The target is a transcriptional regulator from Enterocloster, or possibly one domain of it.

Target sequence: MSEIKRLSVTELKVMYFIWESSKGLDSETIYEYFQQEYAVTTISTILFRIMKKGYLSKVRRGRHKVFLPLVSKEEYCRAIEEQDLKSTYNKIEGLVANFCGKEGLSEEQGEILKKMLREIKDD

Starting minibinder sequence: MERLIRVLEKLIAFYGVVALIERFLSENAGGMTEEQKRQIEEMKSEIEELIPYYRRRIEEEAAQ

Computed backbone of the complex, before any changes:
């Protein structure tokens, strides 16, 4: 939870393409699709980074290599969105704690924002 | 529809947090060290960096 690794914009573009397949996607298909936009070595680097973050594995399926998602799109999005709310809440709570009652956010402003973030988290 | 509303609520919350931090900095700069200002501006930037993801998610959910 506290270690959910965020995919970059470029990594997400590649991962969204892979996630469209229910059983993973063969290496050749991925390279053919993206080579109009990226060099082959760039595609390889992107795939390696996604695998290093734990979201893909490369498996052999017959004579082909296939990139298999280890986490669904919905699981990724839910996890990263929960982490973003928690991180933001913790930052605001720290700001309130450090500056409330001294020279900063009023207690009312801090509590209103915390309440807003809590209500979104509970959805 | 439900997912779209949830993503939109998060985006609104993040913009609200950024606005609060901007107001805090504007009203209290004279009483802060440069290190405190830097830390708070970094906090603001970290939250601002989240926003593009949510904007794309809204576009994606709205296209459904």
């Amino acid at each position: 939870m506290s270690e959910i690794k965020r995919l970059s914009v470029t990594e997400l573009k590649v991962m969204y393409f892979i996630w469209e397949s229910s059983k993973g996607l063969d290496s050749e298909t991925i390279y053919e699709y993206f080579q109009q936009e990226y060099a082959v070595t760039t595609i390889s680097t992107i795939l390696f980074r996604i695998m290093k973050k734990g979201y893909l594995s490369k498996v052999r399926r017959g004579r082909h290599k296939v990139f298999l998602p280890l986490v669904s799109k919905e699981e990724y999005c839910r996890a990263i969105e929960e982490q973003d709310l928690k991180s933001t809440y913790n930052k605001i709570e720290g700001l309130v704690a450090n500056f409330c009652g001294k020279e900063g956010l009023s207690e009312e402003q801090g509590e209103i924002l915390k309440k807003m973030l809590r209500e979104i988290k509970d959805d | 529809m439900e997912r779209l509303i949830r993503v939109l609520e998060k985006l609104i919350a993040f913009y609200g947090v950024v606005a609060l931090i901007e107001r805090f900095l504007s009203e209290n700069a004279g009483g802060m060290t440069e290190e405190q200002k830097r830390q708070i501006e970094e906090m603001k930037s970290e939250i601002e960096e989240l926003i593009p993801y949510y904007r794309r998610r809204i576009e994606e959910e709205a296209a459904q």

All structures and outcomes here are computational predictions, and no effect on binding has been measured by experiment.

The first design put phenylalanine in place of Val17, which lay on the binder's first helix against the target's Thr88, Ile92, Leu113 and Leu117. By the model, it was less likely to bind. The ring gained Ile120 but lost Leu113, suggesting that in this setting extra bulk merely traded contacts. The starting sequence remained the working design, the best so far and the basis for further mutations.

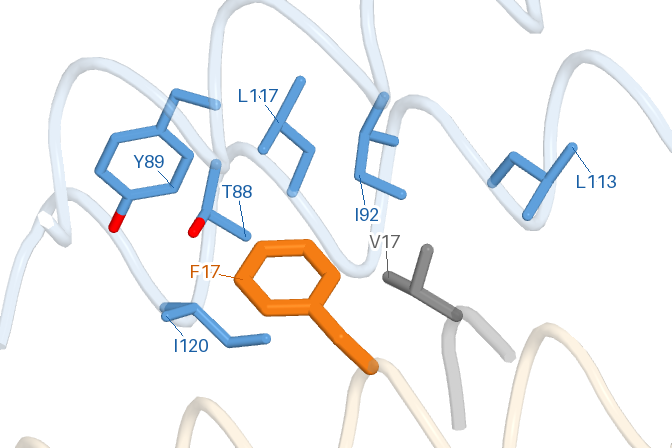
Phenylalanine in place of Val17 near the target's Ile92, Leu113, Leu117 and Ile120, with the old side chain gray, the new one orange and target residues blue. The close-ups each come from a single predicted structure, whose polar contacts are dashed; only those that persist from model to model count as bonds in the text.

On the second helix, lysine was tried in place of Leu50, which rested against the target's Asp84. The predicted stability of the complex was essentially unchanged, and leucine stayed. Lysine still touched Asp84 but came close to the target's Lys91, so any attraction to the acid may have been offset by repulsion.

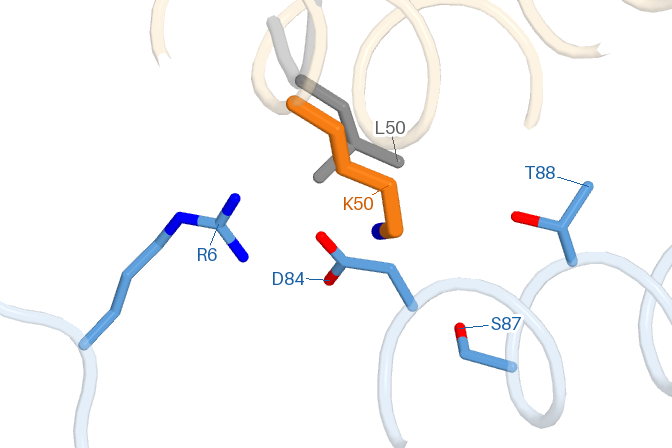
Lysine in place of Leu50, with the target's Asp84, Ser87 and Thr88.

Farther along that helix, Glu60 formed a salt bridge with the target's Lys73. Proline in its place was predicted to destabilize the complex greatly and was dropped. No reliable binding arrangement emerged. Proline lacks both the charge for that bridge and the backbone hydrogen a helix needs, so it probably disturbed the end of the helix too.

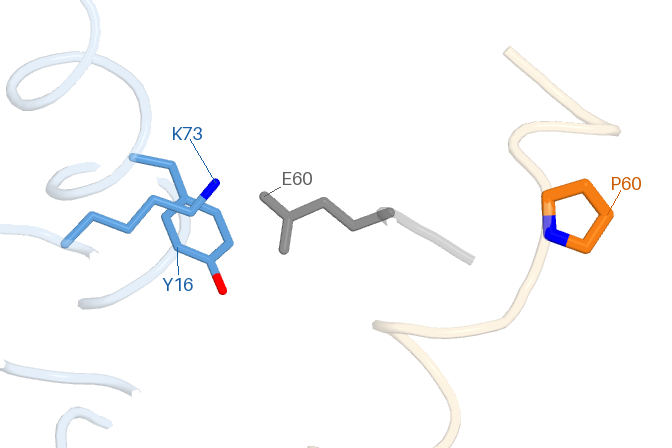
Proline in place of Glu60, overlaid on the earlier pose with the target's Tyr16 and Lys73.

The next design had leucine in place of Met43, methionine in place of Tyr54 and histidine in place of Arg57. Met43 had touched the target's Lys91. Tyr54 had lain against Glu81 and Asp84, hydrogen bonding to the latter, while Arg57 had touched Cys77 and formed a salt bridge with Glu81. The combination was far less likely to bind, by the model, which could not place it with confidence. Weakened pairing with the target's acids was a plausible cause, though no single mutation could be blamed.

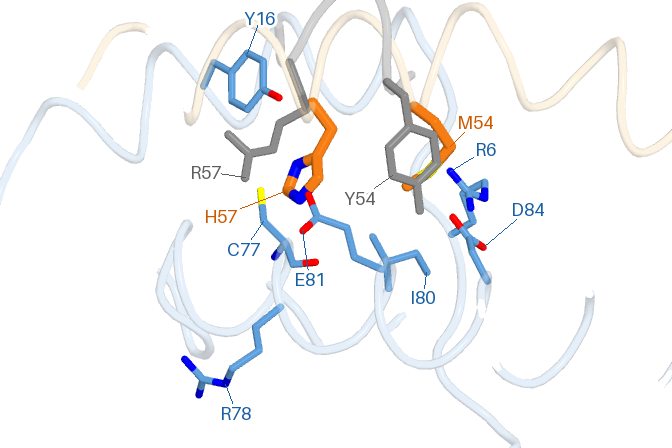
Methionine in place of Tyr54 and histidine in place of Arg57, overlaid on the earlier pose with the target's Cys77, Glu81 and Asp84.

Returning to the working design, another combination placed tyrosine at Glu46, histidine at Tyr54 and glutamine at Arg56. Glu46 had made a salt bridge with the target's Lys91, Tyr54 had bonded to Asp84, and Arg56 had only grazed Val9. A large destabilization was predicted, and the design was discarded. Its position on the target was uncertain. It had given up the salt bridge, and histidine may have been too short to reach Asp84.

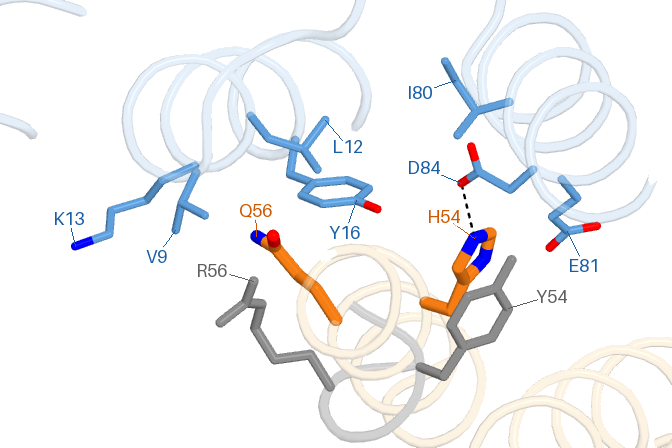
Histidine in place of Tyr54 and glutamine in place of Arg56, with the target's Val9, Glu81 and Asp84.

Phenylalanine in place of Tyr54, on its own, removed just the hydroxyl that bonded to the target's Asp84. The modeled likelihood of binding fell sharply, so tyrosine was retained. Although there was no trustworthy structure to inspect, the ring alone appeared insufficient against this acidic surface. Loss of the same hydrogen bond could also have accounted for the methionine and histidine results.

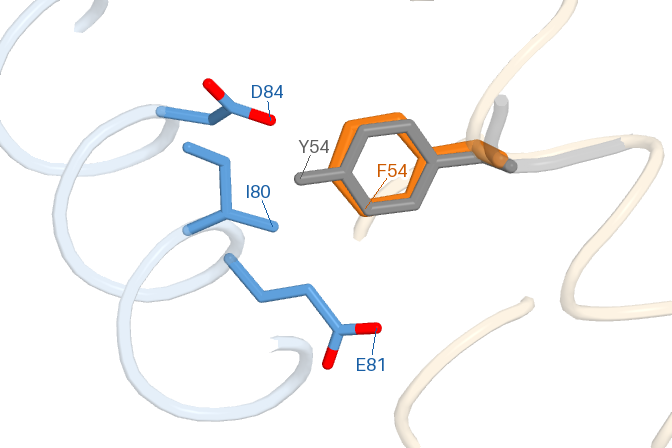
Phenylalanine in place of Tyr54, overlaid on the earlier pose with the target's Ile80, Glu81 and Asp84.

Back on the first helix, lysine went in place of Ala13 and tyrosine in place of Phe14. Ala13 had just brushed the target's Ile120, and Phe14 had sat against Asp84, Leu85 and Thr88. Together the mutations were predicted to stabilize the complex, and this became the working design. Lys13 reached Glu119 and Ile120, while Tyr14 touched Thr88 and Ile120 and hydrogen bonded to the backbone of Leu85. Either lysine's longer reach or the new bond could have helped.

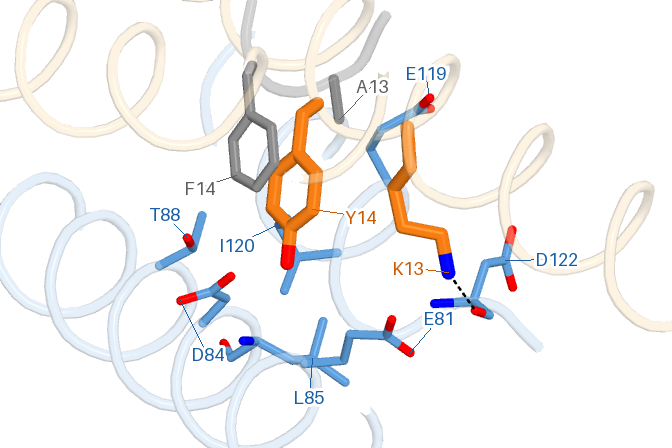
Lysine in place of Ala13 and tyrosine in place of Phe14, with the target's Leu85, Thr88, Glu119 and Ile120.

Glutamate in place of Arg57 then reversed the charge of a residue that touched the target's Cys77 and paired with Glu81. The model rated this design much less likely to bind, and arginine stayed. No dependable complex was obtained. The mutation presumably turned attraction to Glu81 into repulsion; the earlier histidine, shorter and mostly neutral, would also have been a poor partner for that acid.

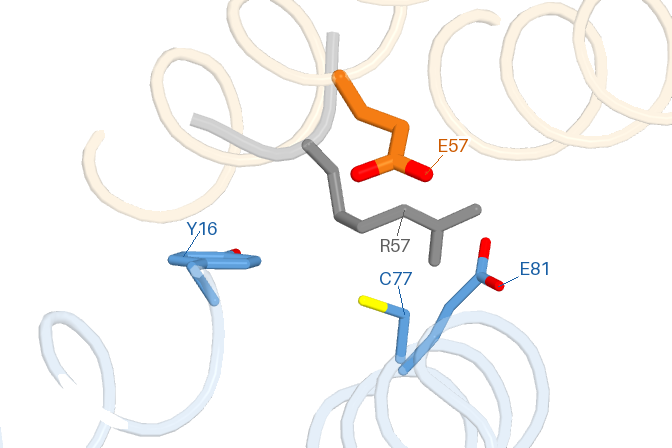
Glutamate in place of Arg57, with the target's Tyr16, Cys77 and Glu81.

The following design carried leucine in place of Val7, phenylalanine in place of Tyr14 and lysine in place of Arg23. Val7 had no consistent partner, Tyr14 bonded to the backbone of the target's Leu85, and Arg23 touched Ile112 and formed a salt bridge with Glu108. The set was predicted to destabilize the complex and was not kept. Leu7 only skimmed Glu81, Phe14 returned to Asp84, Leu85 and Thr88, and Lys23 made no lasting contact. The binder's Lys10 also lost a salt bridge to Glu81. These polar losses may have added up, but their shares were unresolved.

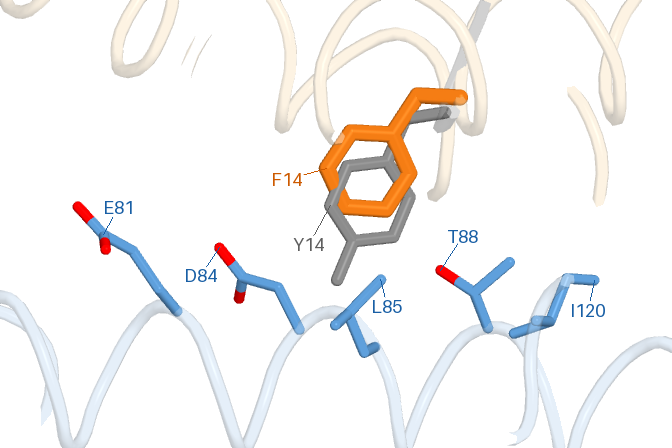
Phenylalanine in place of Tyr14, with the target's Asp84, Leu85, Thr88 and Ile120.

Leucine in place of Met32, a loop residue touching the target's Phe99, was next combined with glutamate in place of Arg57, the partner of Glu81. Binding was far less likely, by the model, and the working design stood. The model found no convincing fit. Since the charge reversal had done the same alone, little could be learned about leucine.

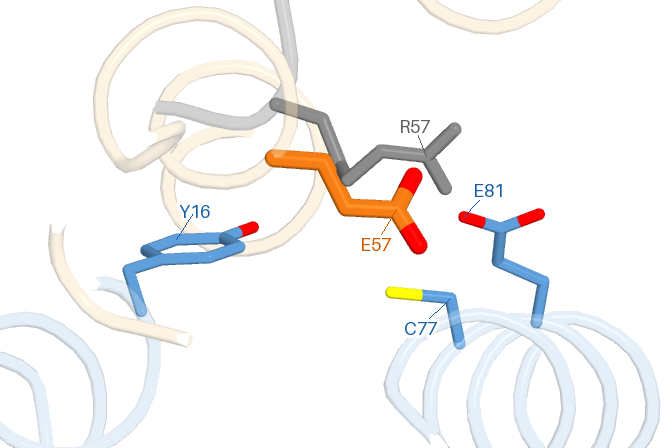
Glutamate in place of Arg57, overlaid on the earlier pose with the target's Tyr16, Cys77 and Glu81.

Glutamine was then tried in place of the binder's Ile12, which had no regular contact with the target. Predicted stability dropped steeply, leaving no well-defined complex, and the mutation was rejected. Interface contacts did not explain this. Isoleucine may have helped hold the binder's helices together, a job poorly suited to a polar amide.

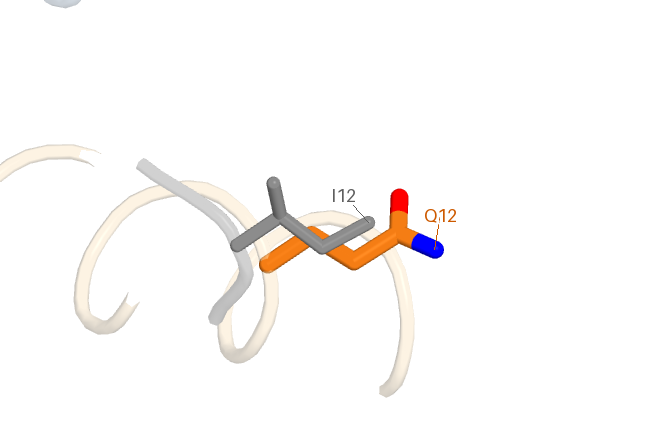
Glutamine in place of Ile12, with no target residue near enough to be drawn.

Another design combined phenylalanine in place of both Tyr14 and Val17 with tyrosine in place of Asn28. Tyr14 had bonded to the backbone of the target's Leu85 and touched Thr88 and Ile120, Val17 now touched Ile92 and Ile120, and Asn28 hydrogen bonded to Gln109. By the model this design was more likely to bind, and it became the working design.

The binder shifted on the target. Phe14 lay against Thr88, Tyr89, Ile92, Leu117 and Ile120, and Phe17 against Ile92, Val96, Leu113, Met116, Leu117 and Ile120, while Tyr28 hardly met Gln109. The binder's Arg3 gained a salt bridge to Glu81 as Lys10 and Tyr53 lost their bonds to it. Broader burial of the rings in this hydrophobic patch probably helped. Yet the very first design had both rings too, lacking only Lys13 and Tyr28, so their value seemed to depend on the surrounding sequence and the shifted position.

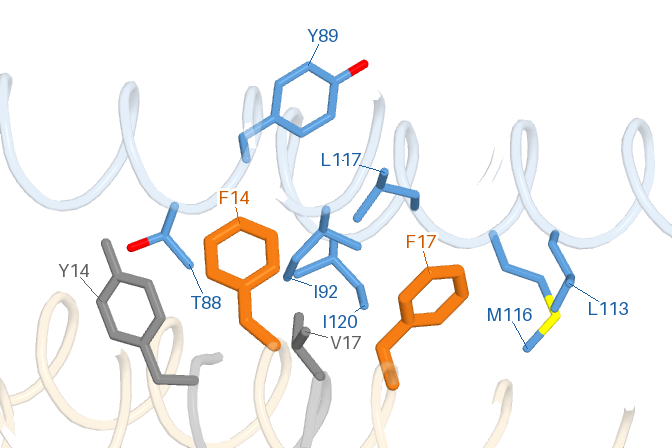
Phenylalanine in place of Tyr14 and Val17, with the old binder overlaid on the new pose beside the target's Tyr89, Ile92, Met116, Leu117 and Ile120.

Leucine was next put in place of Val7, which now rested on the target's Glu81 and Leu85, along with valine in place of Ile40, which touched Phe99. Predicted stability declined, and neither was kept. Val40 still met Phe99, but Leu7 lost Leu85 and scarcely reached Glu81. The binder moved, its Arg6 taking over the Glu81 salt bridge from Arg3. Both designs containing Leu7 had lost ground, hinting at a poor fit, although it was never tested alone.

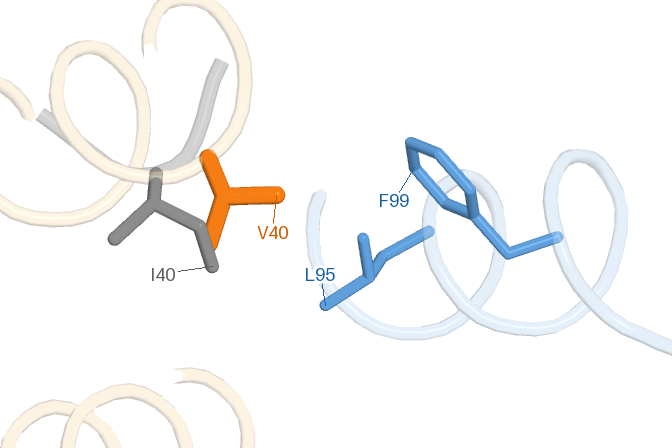
Valine in place of Ile40, with the target's Leu95 and Phe99.

Met43 by now lay against the target's Lys91, Ile92 and Leu95. With glutamine in its place, the design was less likely to bind, by the model, so methionine remained. Glutamine kept the same neighbors, but the binder shifted and Arg3 lost its bridge to Glu81. An amide probably suited this largely nonpolar site less well than methionine did.

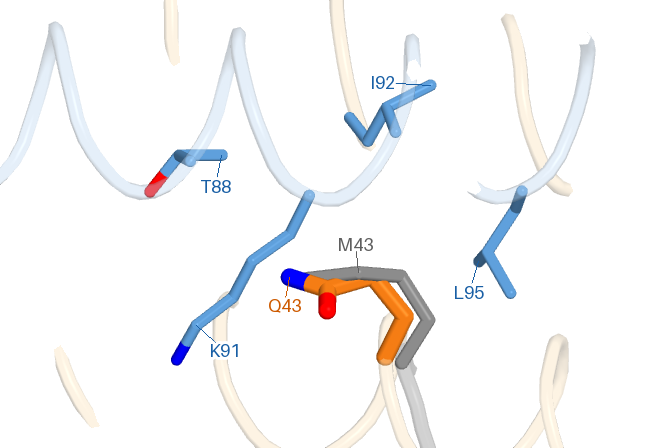
Glutamine in place of Met43, with the target's Lys91, Ile92 and Leu95.

Isoleucine in place of Lys10 altered a residue that touched the target's Leu85 and Asp123 and hydrogen bonded to the backbone of Lys121 and Asp123. The predicted chance of binding stayed about level, and the working design kept its lysine. Isoleucine retained only Leu85, and the binder's Phe17 lost touch with Val96. The bonds to the target's tail apparently added little, perhaps because water competed for them.

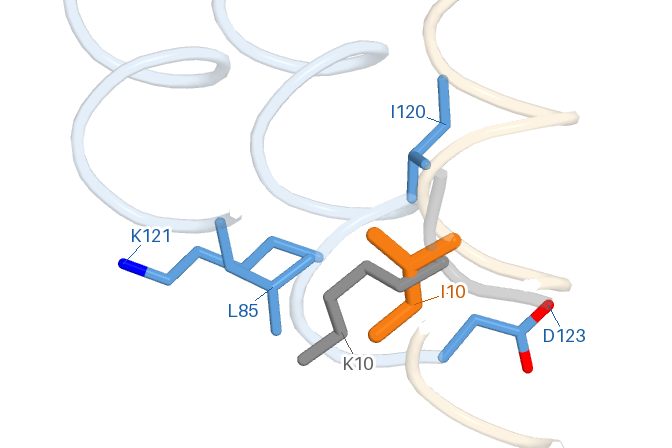
Isoleucine in place of Lys10, with the target's Leu85, Lys121 and Asp123.

Tyrosine was then put in place of Glu60, which at this stage made only glancing contact with the target's Tyr16. The mutation was predicted to stabilize the complex and was adopted. Tyr60 settled against Val9, Leu12, Lys13 and Tyr16 and hydrogen bonded to the backbone of Val9. The binder's Tyr53 also gained contacts with Arg6 and Val9 and a bond to the backbone of Leu7. Unlike proline, tyrosine could preserve the helix, and its ring likely anchored that end on an underused surface.

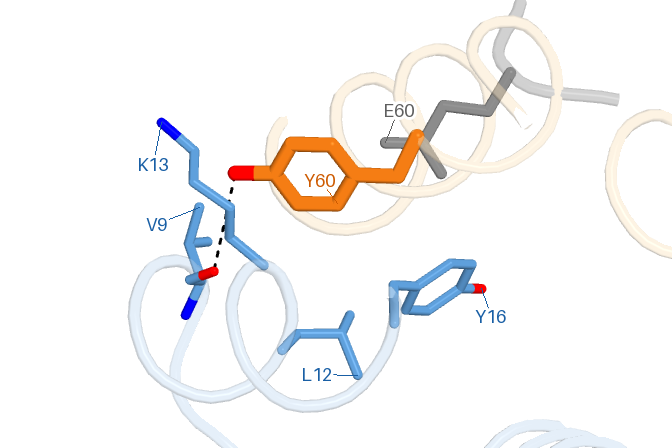
Tyrosine in place of Glu60, with the target's Val9, Leu12, Lys13 and Tyr16.

This was the best design overall, with a confidently modeled interface and a far greater predicted likelihood of binding than the start. It carried Lys13, Phe17, Tyr28 and Tyr60, with position 14 restored to phenylalanine.

Final sequence: MERLIRVLEKLIKFYGFVALIERFLSEYAGGMTEEQKRQIEEMKSEIEELIPYYRRRIEYEAAQ

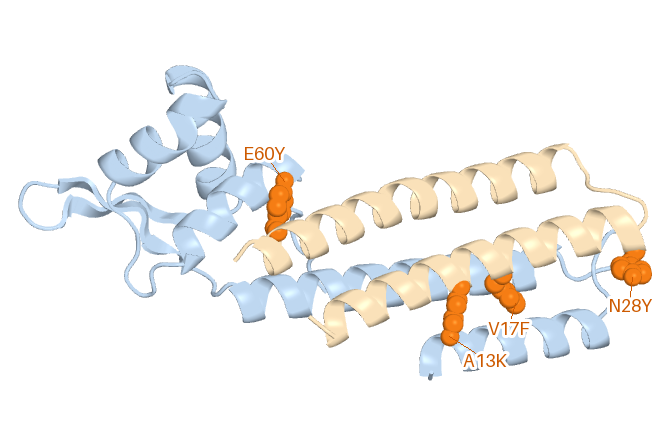
The whole final complex, with the target pale blue, the binder pale orange and side chains that differ from the start as orange spheres.

The predictions favored a binder that covered the target's hydrophobic surface while pairing with the acids beside it. On the first helix, that meant phenylalanines at positions 14 and 17 against the patch around the target's Ile92, Leu117 and Ile120, in the company of Lys13 and Tyr28. On the second, it meant nonpolar methionine at 43 against Ile92 and Leu95, a tyrosine hydroxyl at 54 for Asp84, positively charged arginine at 57 for Glu81, and tyrosine at 60 against the target's helix from Val9 to Tyr16. Positions 10 and 50 tolerated the substitutions tried. The predictions argued against removing the hydroxyl at 54, placing an acid at 57 or a proline at 60, and putting glutamine at 43 or at 12, even though position 12 made no steady contact with the target.